# Mutating a nanobody against an AraC family regulator

The starting design was a nanobody (VHH) directed at an AraC family transcriptional regulator from Bacillota, possibly a single domain of that protein. Every structure and binding outcome described here was computed rather than measured.

Target sequence: MSFYHILEYIDSHSSEPLEVQELARLCHMSYSHFAKLFRENYGRSCKEYIKYIRLNKAQDLLVNSDLDIDYIAQETGFYDSSHFIRQYKSWRGITPKQERKFIVS

Starting nanobody: QVQLVEYGGGSVQAGGYLRLSCVASGSVFSIYETGWYRQAPGKERELVASIRNDGRRLYADSVKGRFTISRDNAKNTVYLQMNSLKPEDTAVYYCAAFAYYPGFTKYWGQGTQVTVSS

Co-folded model of the target and the binder:
Amino acid sequence: MSFYHILEYIDSHSSEPLEVQELARLCHMSYSHFAKLFRENYGRSCKEYIKYIRLNKAQDLLVNSDLDIDYIAQETGFYDSSHFIRQYKSWRGITPKQERKFIVS
Amino acid sequence: QVQLVEYGGGSVQAGGYLRLSCVASGSVFSIYETGWYRQAPGKERELVASIRNDGRRLYADSVKGRFTISRDNAKNTVYLQMNSLKPEDTAVYYCAAFAYYPGFTKYWGQGTQVTVSS
């Protein structure tokens, strides 16, 4: 797989376990080379990117559906709901429940 | 890379109004949400209001009905109209932008002081 298709791969597999070492192997690269190239091209670690794409997908589900918070955490690849809520609040500044409560349009 | 600059802070009496501006420059094409946060001395920074590129707006309970967020895409500017100001609105107000490219980056402005006296 070409390195420049890795974001599409991550997007398509974000709900599944993703190991950076396996992503590097898919691109025919060492872990070190992949990690360096990823940070140079995308400005953050691959692990951080995976987290933020999961959080972004979770936000879309929160604002576009009535799905349960526990279900959204599972569907977007988070280990458990408590971890999801903490990471969401760290990223957004509000909890998933507050996200839904505060939207007006 | 995105740069954010806030304008419009100042001092007013309770019941007054202010309008804040956040001007974005640089690689603005991937910004999908812009918001206002505030931080009072000794307190955590809290979300006040935000606007998504799909037009949906979000307001914290403490400002709902008093503050209005809006956007002028031609000027890459987001506004916060603050009406019926209270002493508890006193804080440094920060603009933040969320961008999906290159890698879901959050940008902050330098902040602007808002002081509301009784």

Residues are numbered sequentially along each chain, without an antibody numbering scheme.

The nanobody's CDR2 lay along the target's C-terminal end. Its R57 and Y59 formed backbone hydrogen bonds with target V104 and F102, while L58 packed against target I94, E99, F102 and I103. Nanobody E33, R52 and D61 made salt bridges with target R92, D60 and K101, respectively. In CDR3, F98 rested on target W91, and F104 on the target's helical Y49, I53 and N56. Each trial mutated the best design so far, called the parent.

## Trial 1: R56->I/F104->S

With R56->I/F104->S, recognition of the target was predicted to improve. In CDR2, R56 had hydrogen bonded to target N64 and the backbone of V63. Isoleucine gave up those bonds but packed on target V63 and I103, a plausible match of greasy side chains. In CDR3, serine lost the phenylalanine's packing and only grazed the target. The mutations were not tested separately, and both were carried into the new parent.

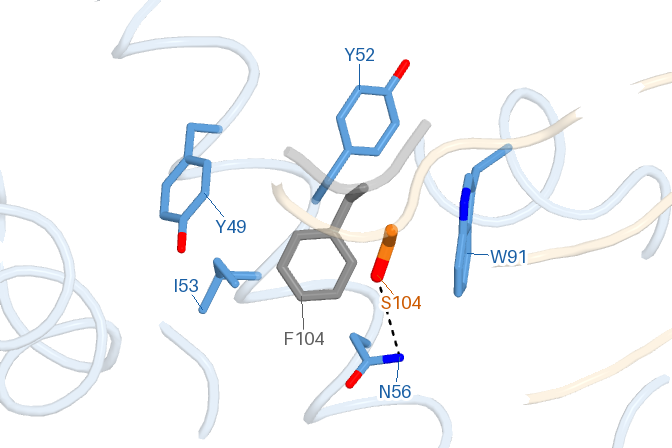
F104->S near target Y49, I53 and N56, with the old side chain gray, the new one orange and target residues blue. Dashes in these pictures mark polar contacts in a single prediction; only those that persist from model to model count as bonds in the text.

## Trial 2: G103->F/S104->F

Here G103->F/S104->F was examined, and predicted binding was essentially unaffected. Both CDR3 positions had made little contact. Now F103 packed on target Y42, G43, R44 and Y49, and F104 on target I53 and N56. The extra contact brought no net gain, perhaps because replacing a flexible glycine carried a cost. The parent was retained.

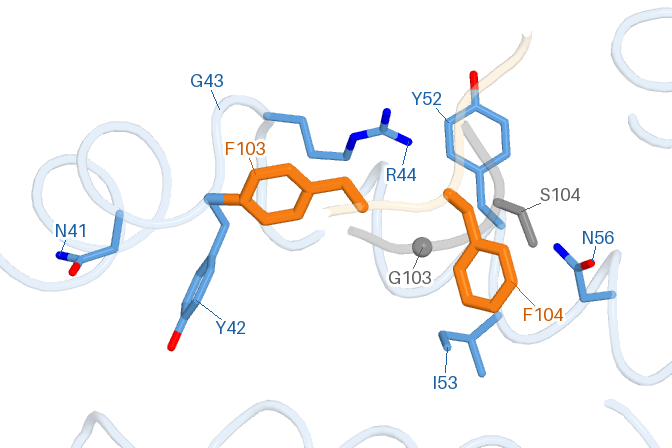
G103->F/S104->F with target Y42, G43, R44, I53 and N56.

## Trial 3: E33->D/Y101->S/S104->I

Given E33->D/Y101->S/S104->I, the variant was expected to fall far short of the parent in binding. It could not be placed reliably on the target. In the parent, CDR1 residue E33 had bonded to target Q59 and R92, whereas CDR3 residues Y101 and S104 had hardly engaged. The shorter aspartate may not have reached those partners, though any of the three mutations could have contributed.

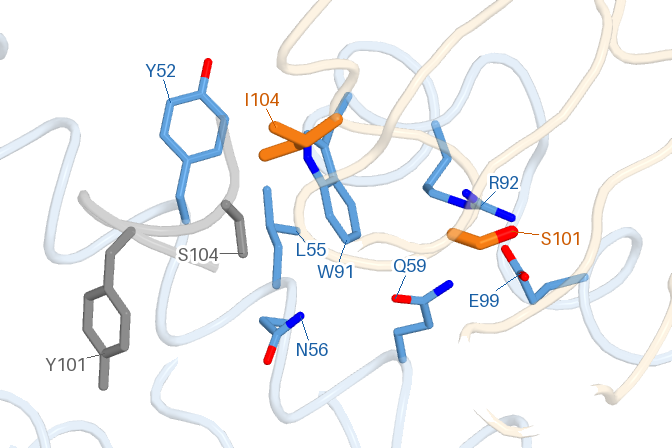
S104->I and Y101->S laid onto the parent's pose, with target Y52, N56, Q59 and W91.

## Trial 4: L58->K/S104->F

For L58->K/S104->F, predicted affinity worsened sharply, and no dependable binding mode emerged. The parent's L58 had packed on target E99, F102 and I103, so lysine brought a charge to a partly hydrophobic site. That was a possible cause, but without a reliable pose it could not be separated from the CDR3 mutation.

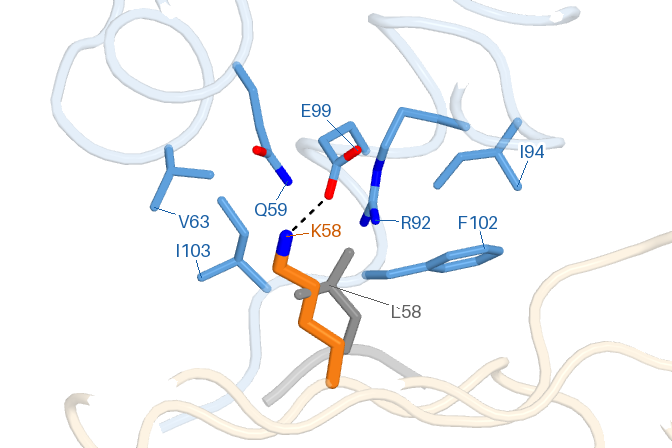
L58->K with target R92, I94, E99, F102 and I103.

## Trial 5: Y32->W/L58->Y

Introduced into the parent, Y32->W/L58->Y produced a large loss in predicted binding and left the pose uncertain. Tryptophan removed the CDR1 hydroxyl available for hydrogen bonding to target N56. Tyrosine put a broad ring where leucine had fitted against target F102 and I103. Either a lost bond or crowding could have been responsible.

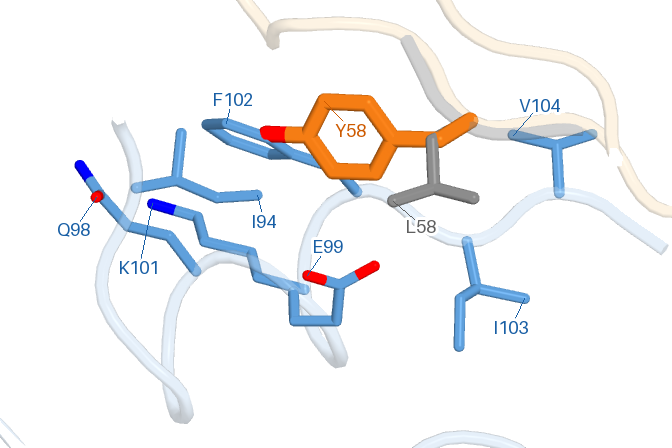
L58->Y laid onto the parent's pose, with target I94, E99, F102 and I103.

## Trial 6: F98->I/S104->L

The F98->I/S104->L variant was predicted to bind far less avidly than the parent. F98 had packed on target W91 and R92, but isoleucine reached only W91. L104 gained packing on target Y49, Y52, I53 and N56, while nanobody Y32 switched its hydrogen bond from target N56 to D60. The new contacts did not compensate, suggesting that the flat ring at 98 mattered.

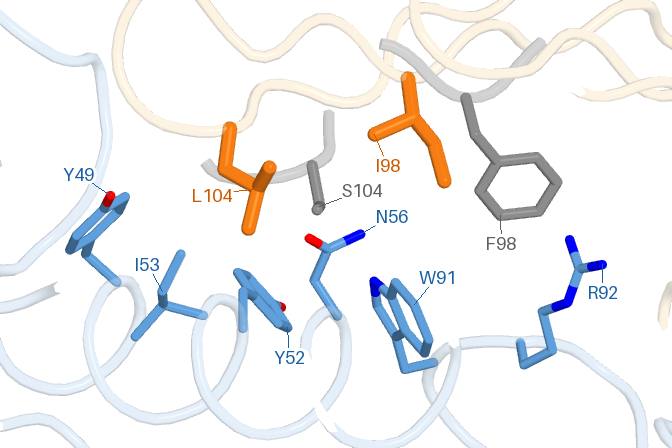
F98->I/S104->L with target Y49, Y52, I53, N56, W91 and R92.

## Trial 7: R57->I/Y59->K/T105->Y

With R57->I/Y59->K/T105->Y, modelled recognition of the target improved. Both CDR2 positions kept their backbone hydrogen bonds, which need no particular side chain. I57 added packing on target V104, and K59 touched that valine as tyrosine had. In CDR3, Y105 preserved threonine's hydrogen bond to target R44 and also packed against it. Adding packing while keeping the bonds probably helped, and all three mutations entered the parent.

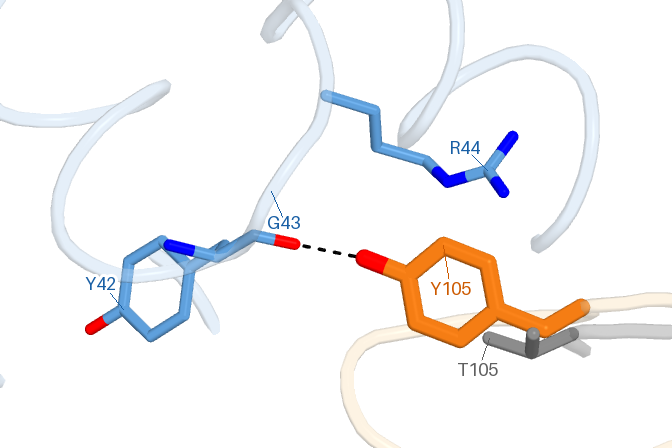
T105->Y beside target Y42, G43 and R44.

## Trial 8: Y32->L/L58->R/Y105->R

Here Y32->L/L58->R/Y105->R was examined. Computed binding was greatly diminished, with no trustworthy pose. Leucine could not reproduce the hydrogen bond from Y32 to target N56. The arginines replaced residues that had packed on target F102 and R44, and may have been repelled by target R92 and R44.

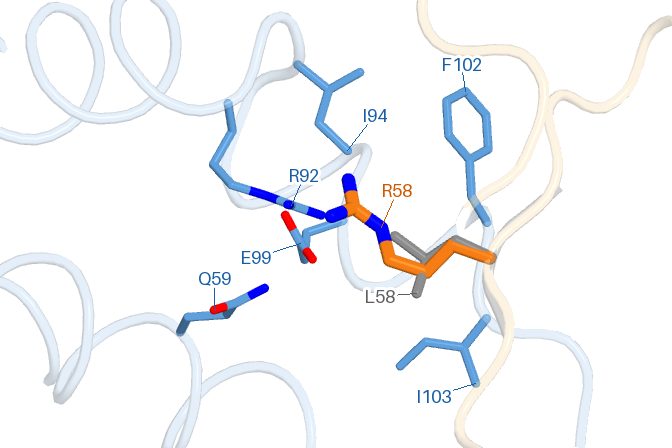
L58->R laid onto the parent's pose, with target R92, E99, F102 and I103.

## Trial 9: K59->Y/S104->F/K106->T

Given K59->Y/S104->F/K106->T, the variant was expected to surpass the parent in binding. Restoring Y59 left its contacts unchanged. S104 had lacked any stable contact, whereas the restored phenylalanine covered target Y49, Y52, I53 and N56. T106 gave up lysine's hydrogen bonds to the backbone of target S90 and W91, while neighbouring Y105 gained contact with target G43.

Burying the ring against the helical surface was a plausible benefit, although F104 had brought no gain alongside other mutations in trials 2 and 4. This variant became the parent.

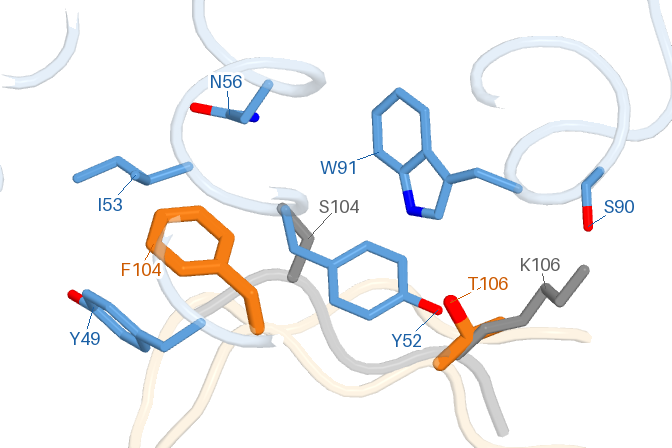
S104->F/K106->T with target Y49, Y52, I53, N56, S90 and W91.

## Trial 10: P102->L/G103->F

For P102->L/G103->F, predicted affinity worsened. Leucine, like proline, only brushed the target. F103 kept glycine's backbone hydrogen bond to target R44 and added packing on target Y42 and Y49, but nanobody Y105 lost its hold on target G43. Replacing proline and glycine may have altered the shape of CDR3.

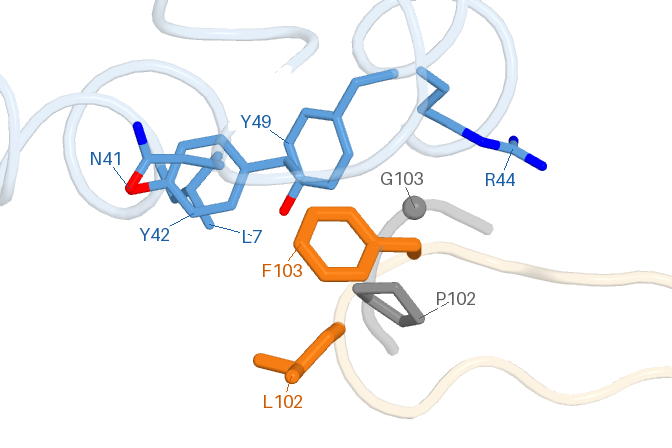
P102->L/G103->F with target L7, Y42, R44 and Y49.

## Trial 11: G103->F/Y105->D

Introduced into the parent, G103->F/Y105->D produced a loss in predicted binding. F103 reached target Y42, and D105 formed a salt bridge with target R44. However, tyrosine's packing and hydrogen bonds at the target's G43–R44 loop disappeared, as did the contact of nanobody F98 with target R92. The charge pair apparently could not offset the combined losses.

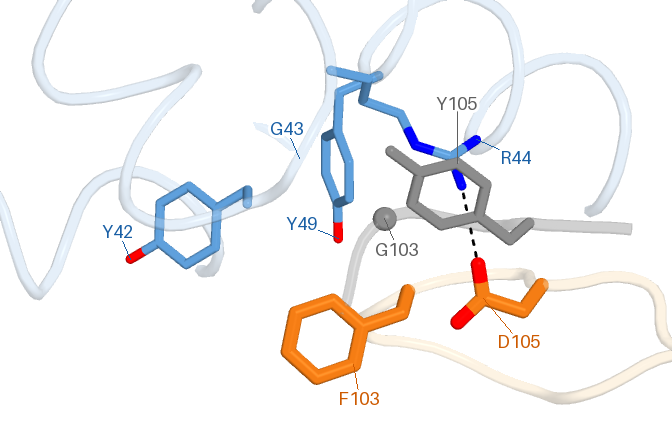
G103->F/Y105->D with target Y42, G43, R44 and Y49.

## Trial 12: L58->K/Y100->K

The L58->K/Y100->K variant was likely to bind about as well as the parent, which was retained. K58 kept leucine's packing, added target I94 and paired with target E99, though it lay near the positive R92. In CDR3, Y100 had made no lasting contact. K100 formed a salt bridge with target D60 while nanobody R52 lost its own, which looked like an exchange of partners. Lysine could therefore be accommodated at 58, and charge alone did not explain trial 4.

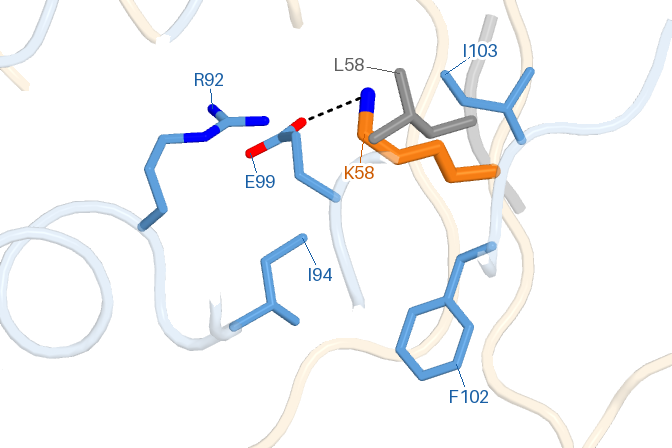
L58->K among target R92, I94, E99, F102 and I103.

## Trial 13: Y32->S/R52->L/F98->W

With Y32->S/R52->L/F98->W, recognition of the target was predicted to deteriorate severely. S32 lost the hydrogen bond to target N56, and L52 in CDR2 lost arginine's bonds to target Q59 and D60. W98 packed on target W91 but, like isoleucine earlier, missed R92. Nanobody Y100 gained some packing, which seemingly could not replace the lost interactions.

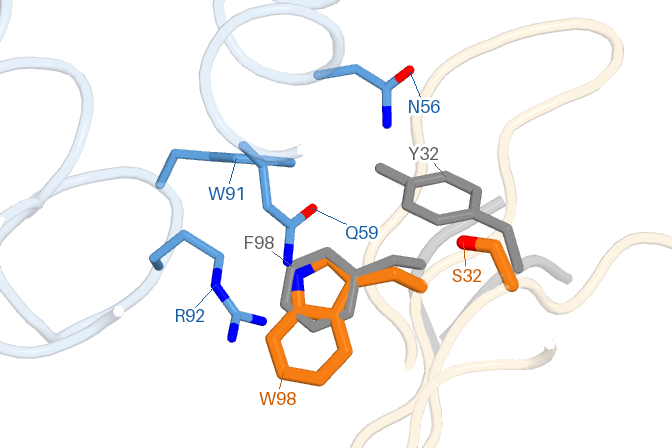
F98->W and Y32->S with target N56, Q59, W91 and R92.

## Trial 14: D54->S/P102->L/G103->F

Here D54->S/P102->L/G103->F was examined, and modelled binding was greatly diminished. As in trial 10, L102 made little contact, F103 packed on target Y42, and Y105 let go of target G43. Nanobody E33 also lost its hydrogen bond to target Q59. The only added mutation was D54->S in CDR2, yet neither residue there touched the target consistently, so its direct contacts did not explain the larger drop.

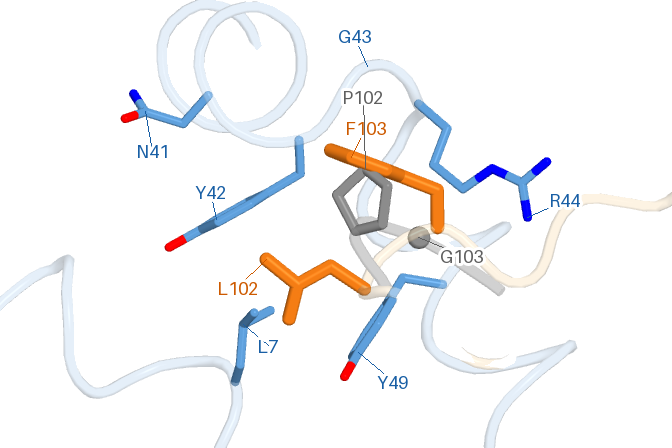
P102->L/G103->F with target L7, Y42, G43, R44 and Y49.

## Trial 15: E33->Y/L58->V/Y105->L

Given E33->Y/L58->V/Y105->L, the variant was expected to bind far more weakly than the parent. Y33 packed on target W91 and R92 but surrendered glutamate's bonds to Q59 and R92. The shorter V58 kept target F102 and I103 while losing E99, and L105 scarcely reached target G43 and R44. Weakening three separate parts of the interface probably accounted for the decline.

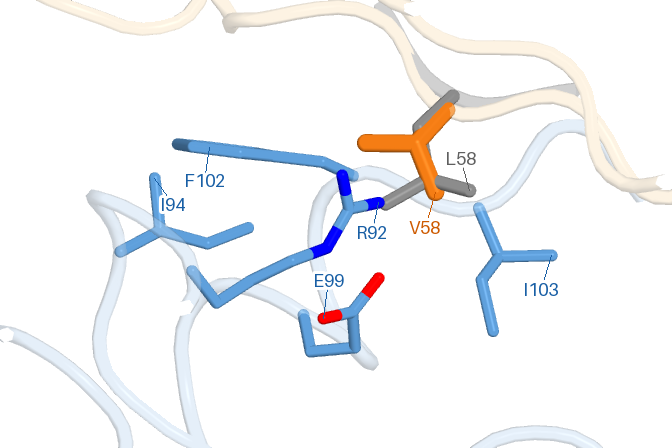
L58->V with target I94, E99, F102 and I103.

## Trial 16: I57->L/L58->F/F104->G

For I57->L/L58->F/F104->G, predicted affinity worsened greatly, and the complex had no reliable pose. Glycine removed the ring that had covered target Y49, Y52, I53 and N56. The CDR2 mutations reshaped side chains that had packed on target F102, I103 and V104, and may have disturbed the backbone pairing there.

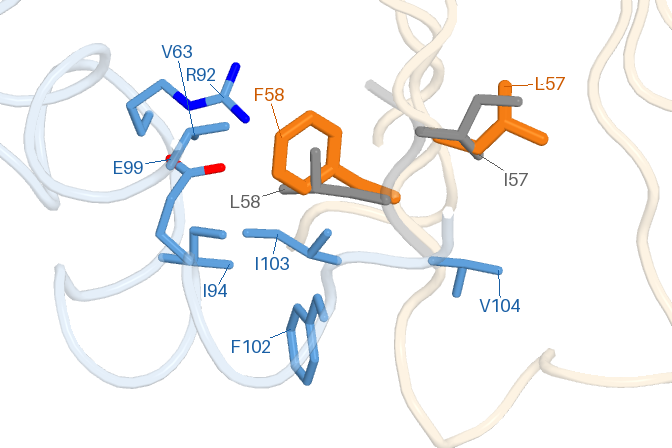
I57->L/L58->F with target E99, F102, I103 and V104.

## The final design

The best design came from trial 9. It had a confidently modelled interface and was predicted to bind far better than the start. Because positions 59 and 104 had reverted, its net mutations were R56->I/R57->I/T105->Y/K106->T.

Final nanobody: QVQLVEYGGGSVQAGGYLRLSCVASGSVFSIYETGWYRQAPGKERELVASIRNDGIILYADSVKGRFTISRDNAKNTVYLQMNSLKPEDTAVYYCAAFAYYPGFYTYWGQGTQVTVSS

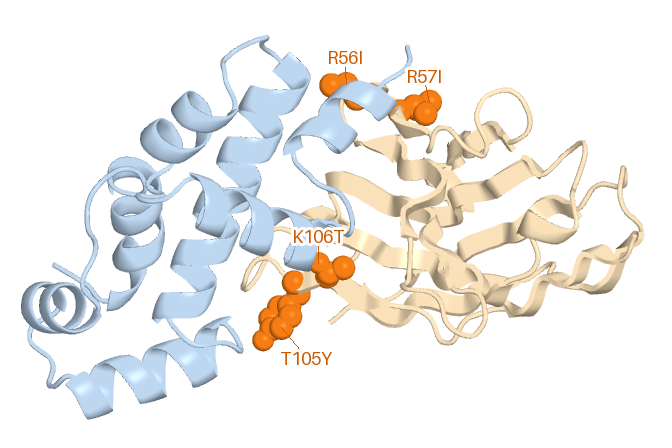
The whole final complex, with the target pale blue, the nanobody pale orange and side chains that differ from the start as orange spheres.

## What this target wants

The predictions favored a CDR2 backbone paired with target F102 and V104, with isoleucines at nanobody positions 56 and 57 covering target V63, I103 and V104. Position 59 accepted tyrosine or lysine. Leucine suited 58, where lysine was tolerated in one combination and every other variant fared badly.

In CDR3, the predictions favored aromatic rings at specific sites: F98 on target W91 and R92, F104 on the helical patch around target I53, and Y105 on target G43 and R44. They also favored keeping the nanobody's polar Y32, E33 and R52, which engaged target N56, Q59, D60 and R92. Framework residues Y37, L47 and D61 supported the interface at target R92, I94 and K101.

Since mutations came in groups, these preferences remain inferences. The predictions argued against removing those polar partners, putting other rings at 58 or 98, and replacing G103 with phenylalanine, which added contacts but never appeared in an improved design.